Scientist: The target is a DUF3598 domain-containing protein from Hyphomonadaceae, possibly just one domain of it: MSRFPAHKAHEGVWEGNYRHLAVDGQEEGRFRSRVTCEFPETDGVVYRQTTELWTPEDVYSKASFEGLDRGDHLYYDAPNFHGRSWETQGAHLMLNLIRKDEPGAYFVELIIMGEGGKHRARTWHWFKDGQIYRRTLCEETRVA

The starting design is a 78-residue minibinder: DKLDVLNNIAFEYLYYGGPLPKTPEDYLKYWKAVFKDSDDDLEKDFKKIIKGIKKIKDPKEAFLYFLKEVRKIIKKRQ

The predicted pose of the binder on its target:
């Protein structure tokens, strides 16, 4: 799996918070998060992510999805979205995920690993027909 | 397992803001995704949950109520 070394650096378990912000910066929602990043050695599947979220009221949720090797990016095709992720200069990760349930809706995410690989910052912007309507900020700490 | 299916349904709403169910038929779709084979006790449980949902005006609150009640049933039948 040497073709995605910046992705591979994220292998492990991450805990933090997702914070949804309106365009004007007001917080619209917050979740506790646990994200498990795996790099299985199976045909065609490079990456597997399991995301667990809790509301402030402790309502639990979970989703998993897999990234397939497409040469210069990973490809995702999940029930509610499809899209891609790739590596940039500086070993950052970019994702562009297109929602299947809302025509014209998509989001773009940047993931930056902190020094020592113990922290990462994730920021993504949600769009409808090219217009931003939400930003999500996430700071995570590696717990495994 | 049944809890994994329910938790994924919850994720689609919480993270993506997916469409909230509006009708008993919408909820039946989720119910059947969780409990593929239904028995008489499960059918009674579903009807009871739908009665509770009809008393809740806010669709978000109704959906959270559904999730909570289905979790109880899954745990009871383990």
């Amino acid at each position: 799996m040497s073709r995605f070394p910046a992705h591979k650096a994220h292998e492990g378990v991450w805990e933090g918070n997702y914070r949804h912000l309106a365009v004007d910066g007001q917080e619209e929602g917050r979740f506790r998060s646990r994200v498990t990043c795996e790099f299985p050695e199976t045909d065609g599947v490079v990456y597997r992510q399991t995301t667990e979220l809790w509301t402030p009221e402790d309502v639990y949720s979970k989703a998993s999805f897999e990234g397939l090797d497409r040469g210069d990016h990973l490809y995702y095709d999940a029930p509610n979205f499809h899209g891609r992720s790739w590596e940039t200069q500086g070993a950052h990760l970019m994702l562009n995920l297109i929602r299947k349930d809302e025509p014209g809706a998509y989001f773009v995410e940047l993931i930056i690993m902190g020094e020592g690989g113990k922290h990462r910052a994730r920021t993504w912007h949600w769009f409808k027909d090219g217009q931003i309507y939400r930003r999500t900020l996430c700071e995570e700490t590696r717990v495994a | 397992d049944k809890l994994d299916v329910l938790n994924n349904i919850a994720f689609e709403y919480l993270y993506y803001g997916g469409p909230l169910p509006k009708t008993p038929e919408d909820y039946l779709k989720y119910w059947k995704a969780v409990f593929k084979d239904s028995d008489d006790d499960l059918e009674k449980d579903f009807k009871k949950i739908i009665k509770g949902i009809k008393k809740i005006k806010d669709p978000k609150e109704a959906f959270l109520y559904f999730l909570k009640e289905v979790r109880k049933i899954i745990k009871k039948r383990q």

Where do they meet?

Colleague: Mostly on the target's strands. The binder's first helix lies against target Tyr60 through Ala63 and reaches Leu53, Trp124, Trp126 and the loop residue Asn80. Its fourth helix meets target Val59 and Tyr60. Every structure here, and every gain, loss or neutral effect, is computed rather than measured.

Scientist: Call the best design so far the template. What does N8D do to it?

Colleague: Binder Asn8, in the first helix, hydrogen bonds to the backbone of target Lys62. The swap is predicted to impair binding. Asp8 only grazes that lysine, and neighbouring Asn7 loses its backbone bond to it. Aspartate's side chain lacks the amide's hydrogen bond donor, which may loosen this stretch.

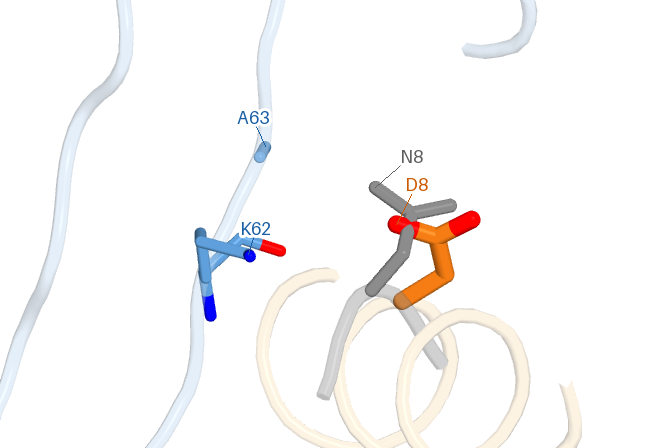
N8D beside target Lys62 and Ala63, with the old side chain gray, the new one orange and target residues blue. Throughout, dashed lines are the polar contacts of just the one model drawn; the text goes by what most predictions agree on, which may be fewer bonds.

Scientist: What about E12A/P19K?

Colleague: Binder Glu12 hydrogen bonds to target Asn80, while Pro19, in a binder loop, brushes target Asp101. Predicted binding is about unchanged, so the template stays. Ala12 hardly reaches Asn80 and Lys19 finds no lasting partner, suggesting that the original contacts contribute little.

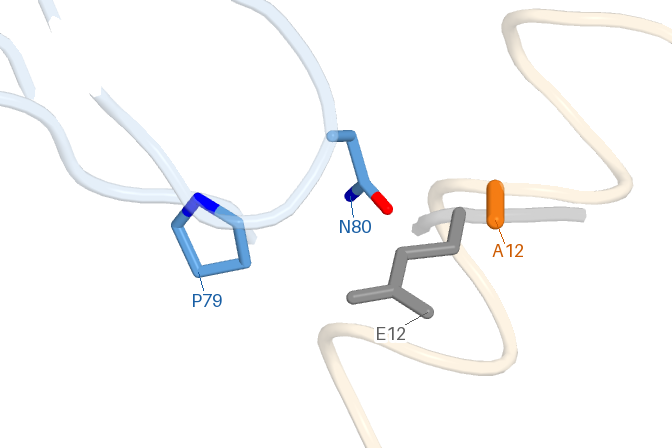
E12A beside target Pro79 and Asn80.

Scientist: And R71Y, in the fourth helix?

Colleague: Binder Arg71 hydrogen bonds to the backbone of target Tyr60. Tyrosine here is predicted to impair binding. The mutant cannot be placed reliably, but a rigid ring may be unable to imitate arginine's long, flexible reach.

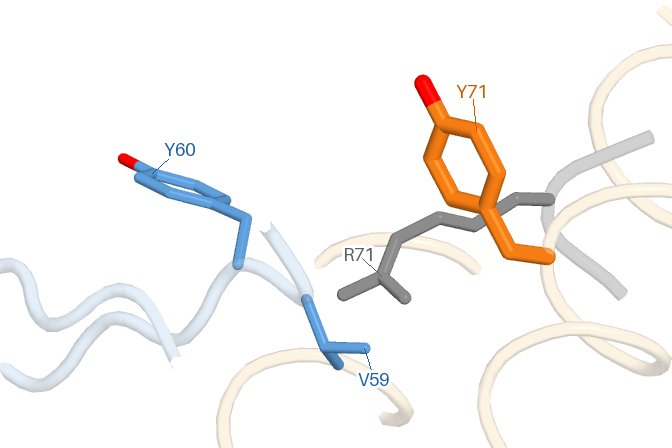
R71Y near target Val59 and Tyr60.

Scientist: How does N7Y/L14Y fare?

Colleague: Binder Asn7 lies against target Tyr60, Ser61 and Lys62, and binder Leu14 against target Phe31 and Thr55. The pair is predicted to impair binding severely. No dependable arrangement emerges. The larger rings might crowd the strands, though neither can be blamed individually.

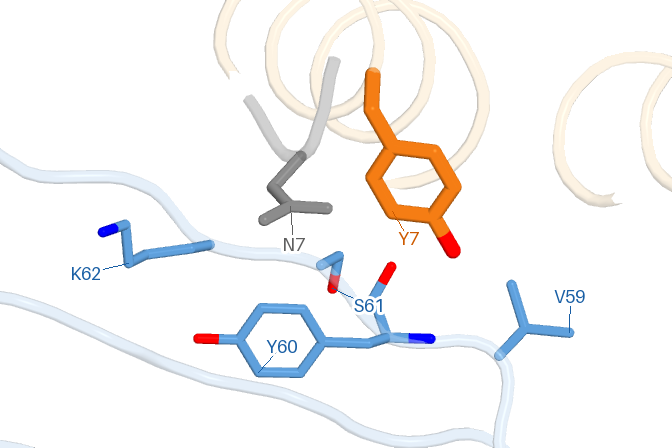
N7Y, overlaid on the earlier design's pose, with target Val59 through Lys62.

Scientist: What happens with F11L?

Colleague: Binder Phe11 sits among target Thr51, Leu53, Ser61, Lys62 and Ala63. Leucine is predicted to impair binding greatly. Its contacts are uncertain, but a smaller, branched side chain probably cannot cover this patch as a flat ring does.

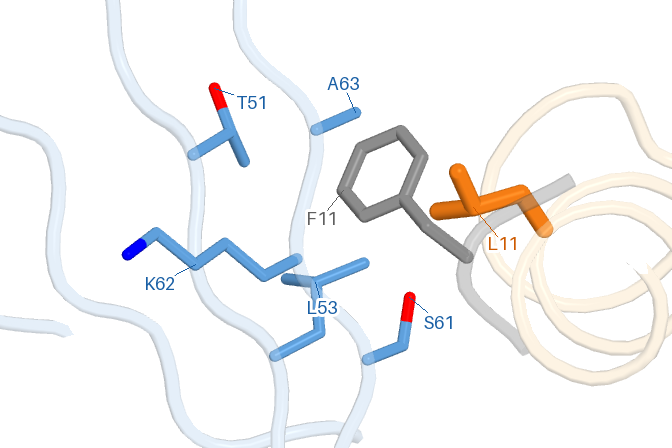
F11L among target Thr51, Leu53 and Ser61 through Ala63.

Scientist: And F11Y?

Colleague: This replaces the same ring on the same patch. It is predicted to improve binding, and the mutant becomes the template. Tyr11 keeps phenylalanine's partners, while binder Leu14 loses contact with target Thr55. That fits a preference for an aromatic ring, but the contacts don't explain the hydroxyl's benefit.

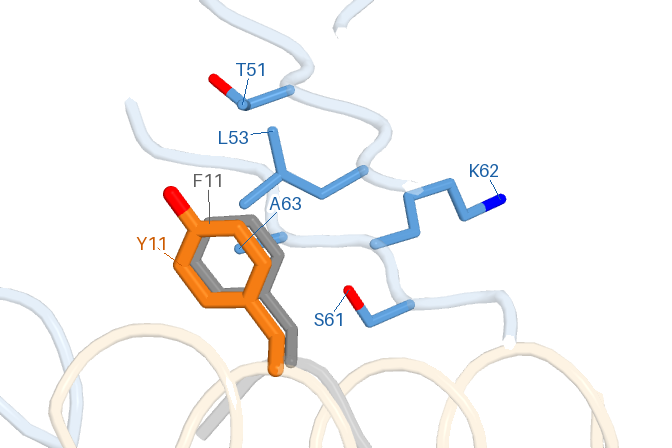
F11Y among target Thr51, Leu53 and Ser61 through Ala63.

Scientist: With Tyr11 in place, what does D4E/E12P do?

Colleague: Binder Asp4 forms a salt bridge with target Lys62, and binder Glu12 bonds to target Asn80. Together the swaps are predicted to impair binding sharply, leaving no trustworthy pose. Alanine was tolerated at position 12 in an earlier pair, so I suspect proline, which lacks the backbone hydrogen a helix relies on. The longer Glu4 could also contribute.

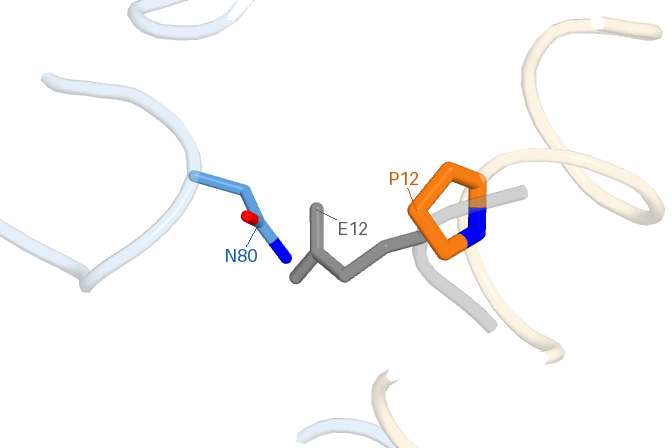
E12P beside target Asn80.

Scientist: What about A10G?

Colleague: Binder Ala10 rests on target Ser61. Removing its methyl group is predicted to impair binding. Gly10 scarcely meets the serine, although binder Tyr15 gains a backbone hydrogen bond to target Arg134, and binder Leu67 and Lys68 reach target Val59. Lost packing and glycine's weak helix preference may outweigh those additions.

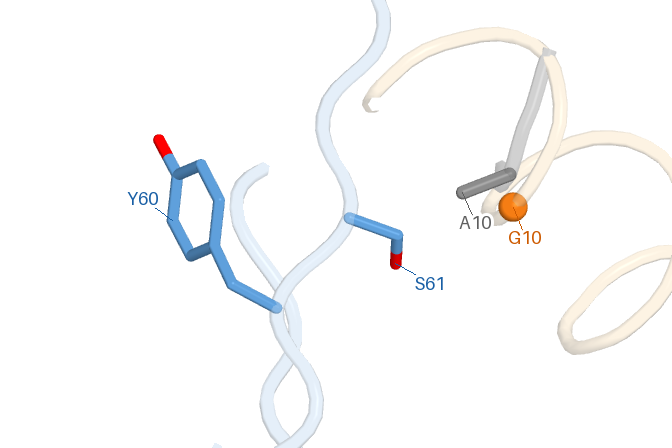
A10G beside target Tyr60 and Ser61.

Scientist: How about N7D/K60R?

Colleague: Binder Asn7 lies along target Tyr60 through Lys62, sharing a backbone hydrogen bond with the lysine. Binder Lys60, in the fourth helix, has no stable partner. This mutant is predicted to improve binding, and both swaps carry forward. Asp7 retains the old contacts, and Arg60 forms a salt bridge with target Glu57. Binder Leu64 also settles against Glu57, and binder Arg71 against target Tyr60. Charge matching plausibly helps, including an acid near Lys62, but the swaps' effects can't be separated.

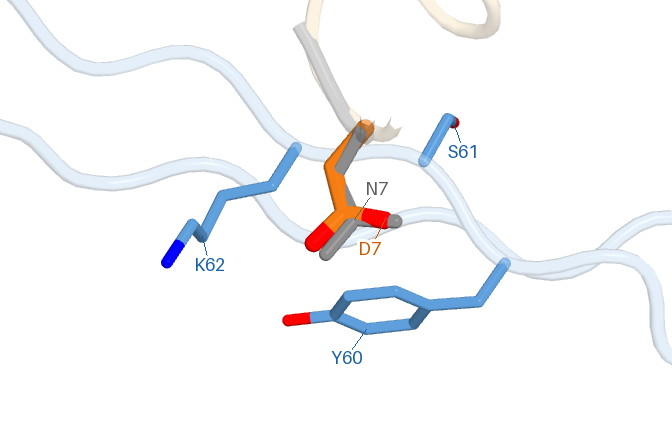
N7D beside target Tyr60, Ser61 and Lys62.

Scientist: What does D7M/R60Y do at those positions?

Colleague: It replaces the binder's aspartate beside target Lys62 and its arginine paired with target Glu57. The prediction is that this impairs binding heavily. The new geometry is unresolved, but removing both charges presumably sacrifices their attraction to the target.

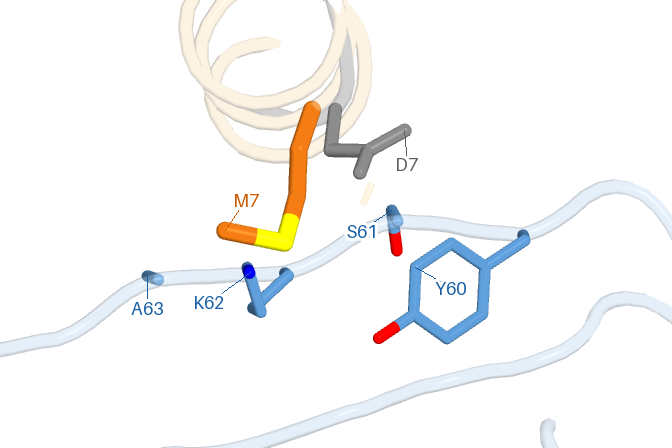
D7M, overlaid on the earlier design's pose, with target Tyr60 through Ala63.

Scientist: And D7W/Y11L?

Colleague: Binder Asp7 follows the target strand around Ser61, and binder Tyr11 covers the patch around target Leu53. These swaps are predicted to impair binding severely, and no reliable complex results. Leucine at position 11 was already unfavorable alone, so it could account for this whatever the tryptophan does.

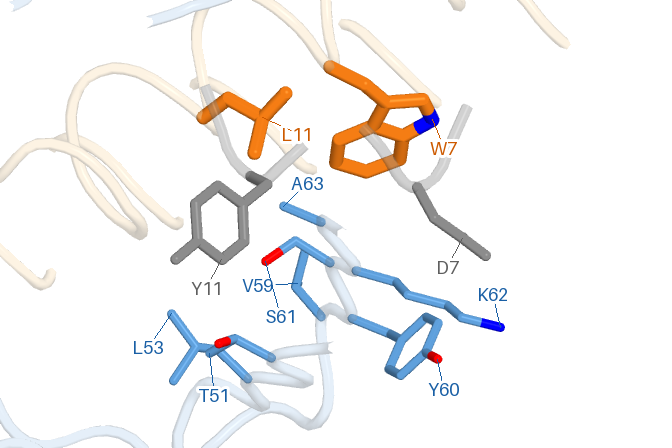
D7W/Y11L with target Thr51, Leu53 and Val59 through Ala63.

Scientist: What comes of N8W/K68W?

Colleague: In this template, binder Asn8 only skims target Lys62 and Ala63, while binder Lys68 leans on target Val59. The two tryptophans are predicted to impair binding greatly. Their placement is uncertain, though one or both may be too bulky for the available space.

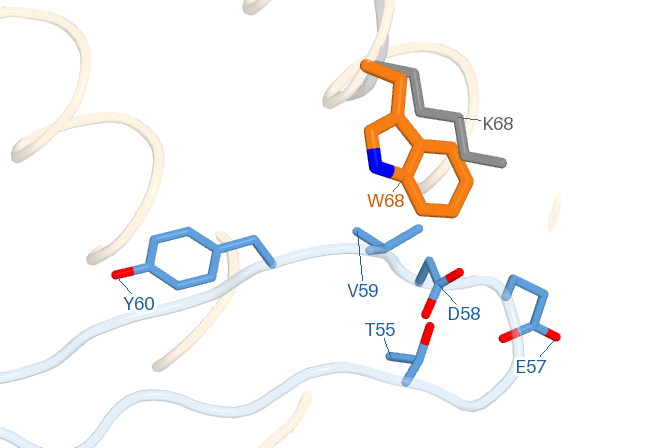
K68W, overlaid on the earlier design's pose, with target Thr55 and Glu57 through Tyr60.

Scientist: How does K68L/R71W compare with the template?

Colleague: Binder Lys68 and Arg71 lie against target Val59 and Tyr60, respectively. Replacing both is predicted to impair binding drastically. There is no convincing pose to inspect, but this face of the fourth helix may prefer flexible, positively charged side chains to hydrophobic ones.

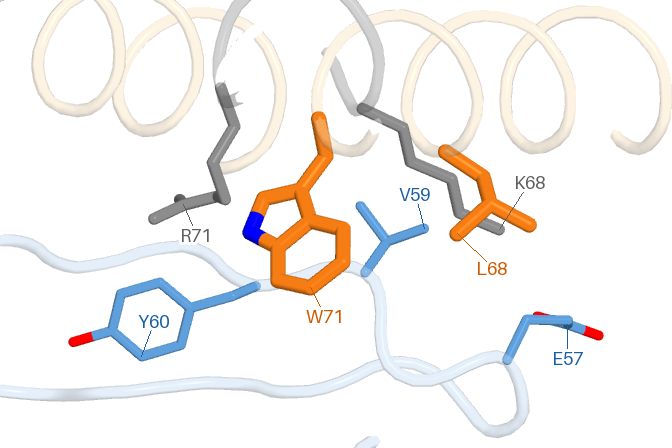
K68L/R71W near target Glu57, Val59 and Tyr60.

Scientist: And R71L alone?

Colleague: Here only the arginine against target Tyr60 changes. That is predicted to impair binding strongly, with the pose again uncertain. Tyrosine and leucine each fall short at binder position 71, as does the pair containing tryptophan, so arginine's reach, charge or hydrogen bonding probably matters.

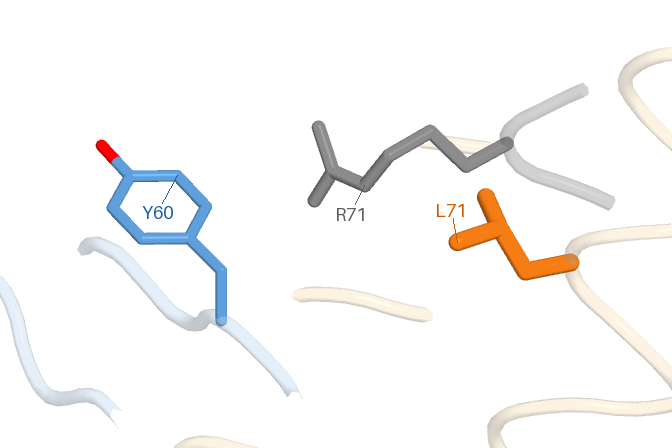
R71L beside target Tyr60.

Scientist: What does D4H/Y16F do?

Colleague: Binder Asp4 pairs with target Lys62, and binder Tyr16 rests against target Arg99 and Trp126. The mutant is predicted to impair binding. His4 makes no persistent contact, whereas Phe16 keeps both of tyrosine's partners. The lost salt bridge is the likelier cause, although the missing hydroxyl can't be excluded.

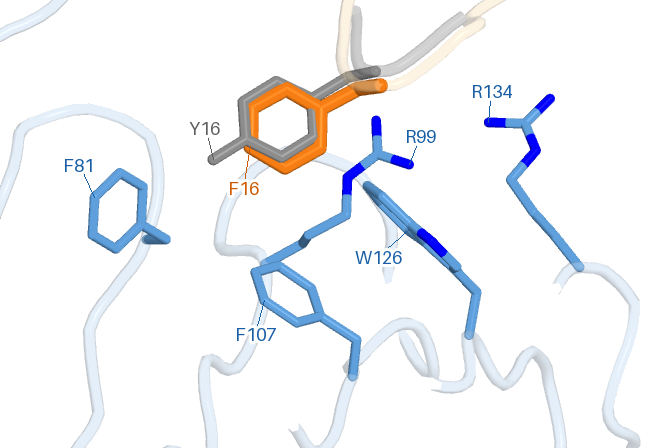
Y16F among target Phe81, Arg99, Phe107, Trp126 and Arg134.

Scientist: What about Y16M/G18R?

Colleague: Binder Tyr16 again starts against target Arg99 and Trp126, while Gly18, in a binder loop, has no regular partner. The combination is predicted to improve binding and becomes the template. Met16 nestles against target Asn80 and Arg99, with backbone hydrogen bonds to Arg99 and Arg134. Binder Arg18 just brushes target Arg99 and Asp101.

Elsewhere, binder Asn8 gains a hydrogen bond to target Asn80, and binder Leu14 meets target Val59. Binder Tyr11, Leu64 and Arg71 lose their packing with target Ser61, Glu57 and Tyr60, respectively. Flexible methionine may let the helix end settle, and arginine may suit the nearby aspartate, but neither swap is isolated.

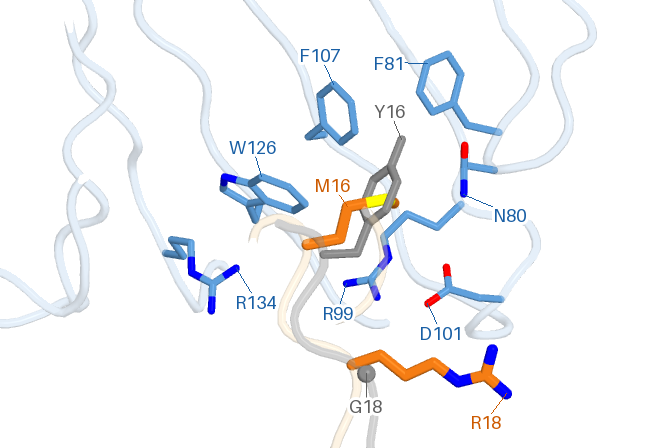
Y16M/G18R with target Asn80, Arg99, Asp101, Trp126 and Arg134.

Scientist: Which design comes out best overall?

Colleague: The one carrying N7D/F11Y/Y16M/G18R/K60R, predicted to bind far better than the start, with a confidently modelled interface: DKLDVLDNIAYEYLYMGRPLPKTPEDYLKYWKAVFKDSDDDLEKDFKKIIKGIKKIKDPREAFLYFLKEVRKIIKKRQ

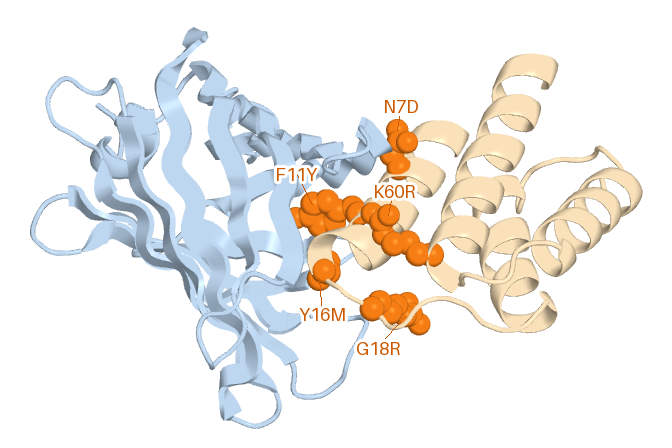
The final complex, with the target pale blue, the binder pale orange and side chains that differ from the start as orange spheres.

Scientist: So what does this target want from a binder?

Colleague: The predictions favor a first helix with an aromatic ring at position 11, preferably tyrosine, over target Thr51, Leu53 and Ala63. Binder Tyr15, never swapped, sits among target Tyr18, Phe31, Trp124 and Trp126, with binder Leu14 adding hydrophobic contact nearby. Alanine is preferred to glycine at position 10, and asparagine to aspartate at position 8. Met16 is favored together with Arg18, in a pose where the helix's end bonds through its backbone to target arginines.

Around that core, they favor complementary charges: binder Asp4 and Asp7 near target Lys62, and binder Arg60 opposite target Glu57, though that evidence comes from paired swaps. They also favor keeping binder Arg71, even though the final contacts don't show why. What they suggest avoiding is leucine at position 11, proline within the first helix, and the combinations that put bulky or hydrophobic residues at binder positions 7, 8 and 68.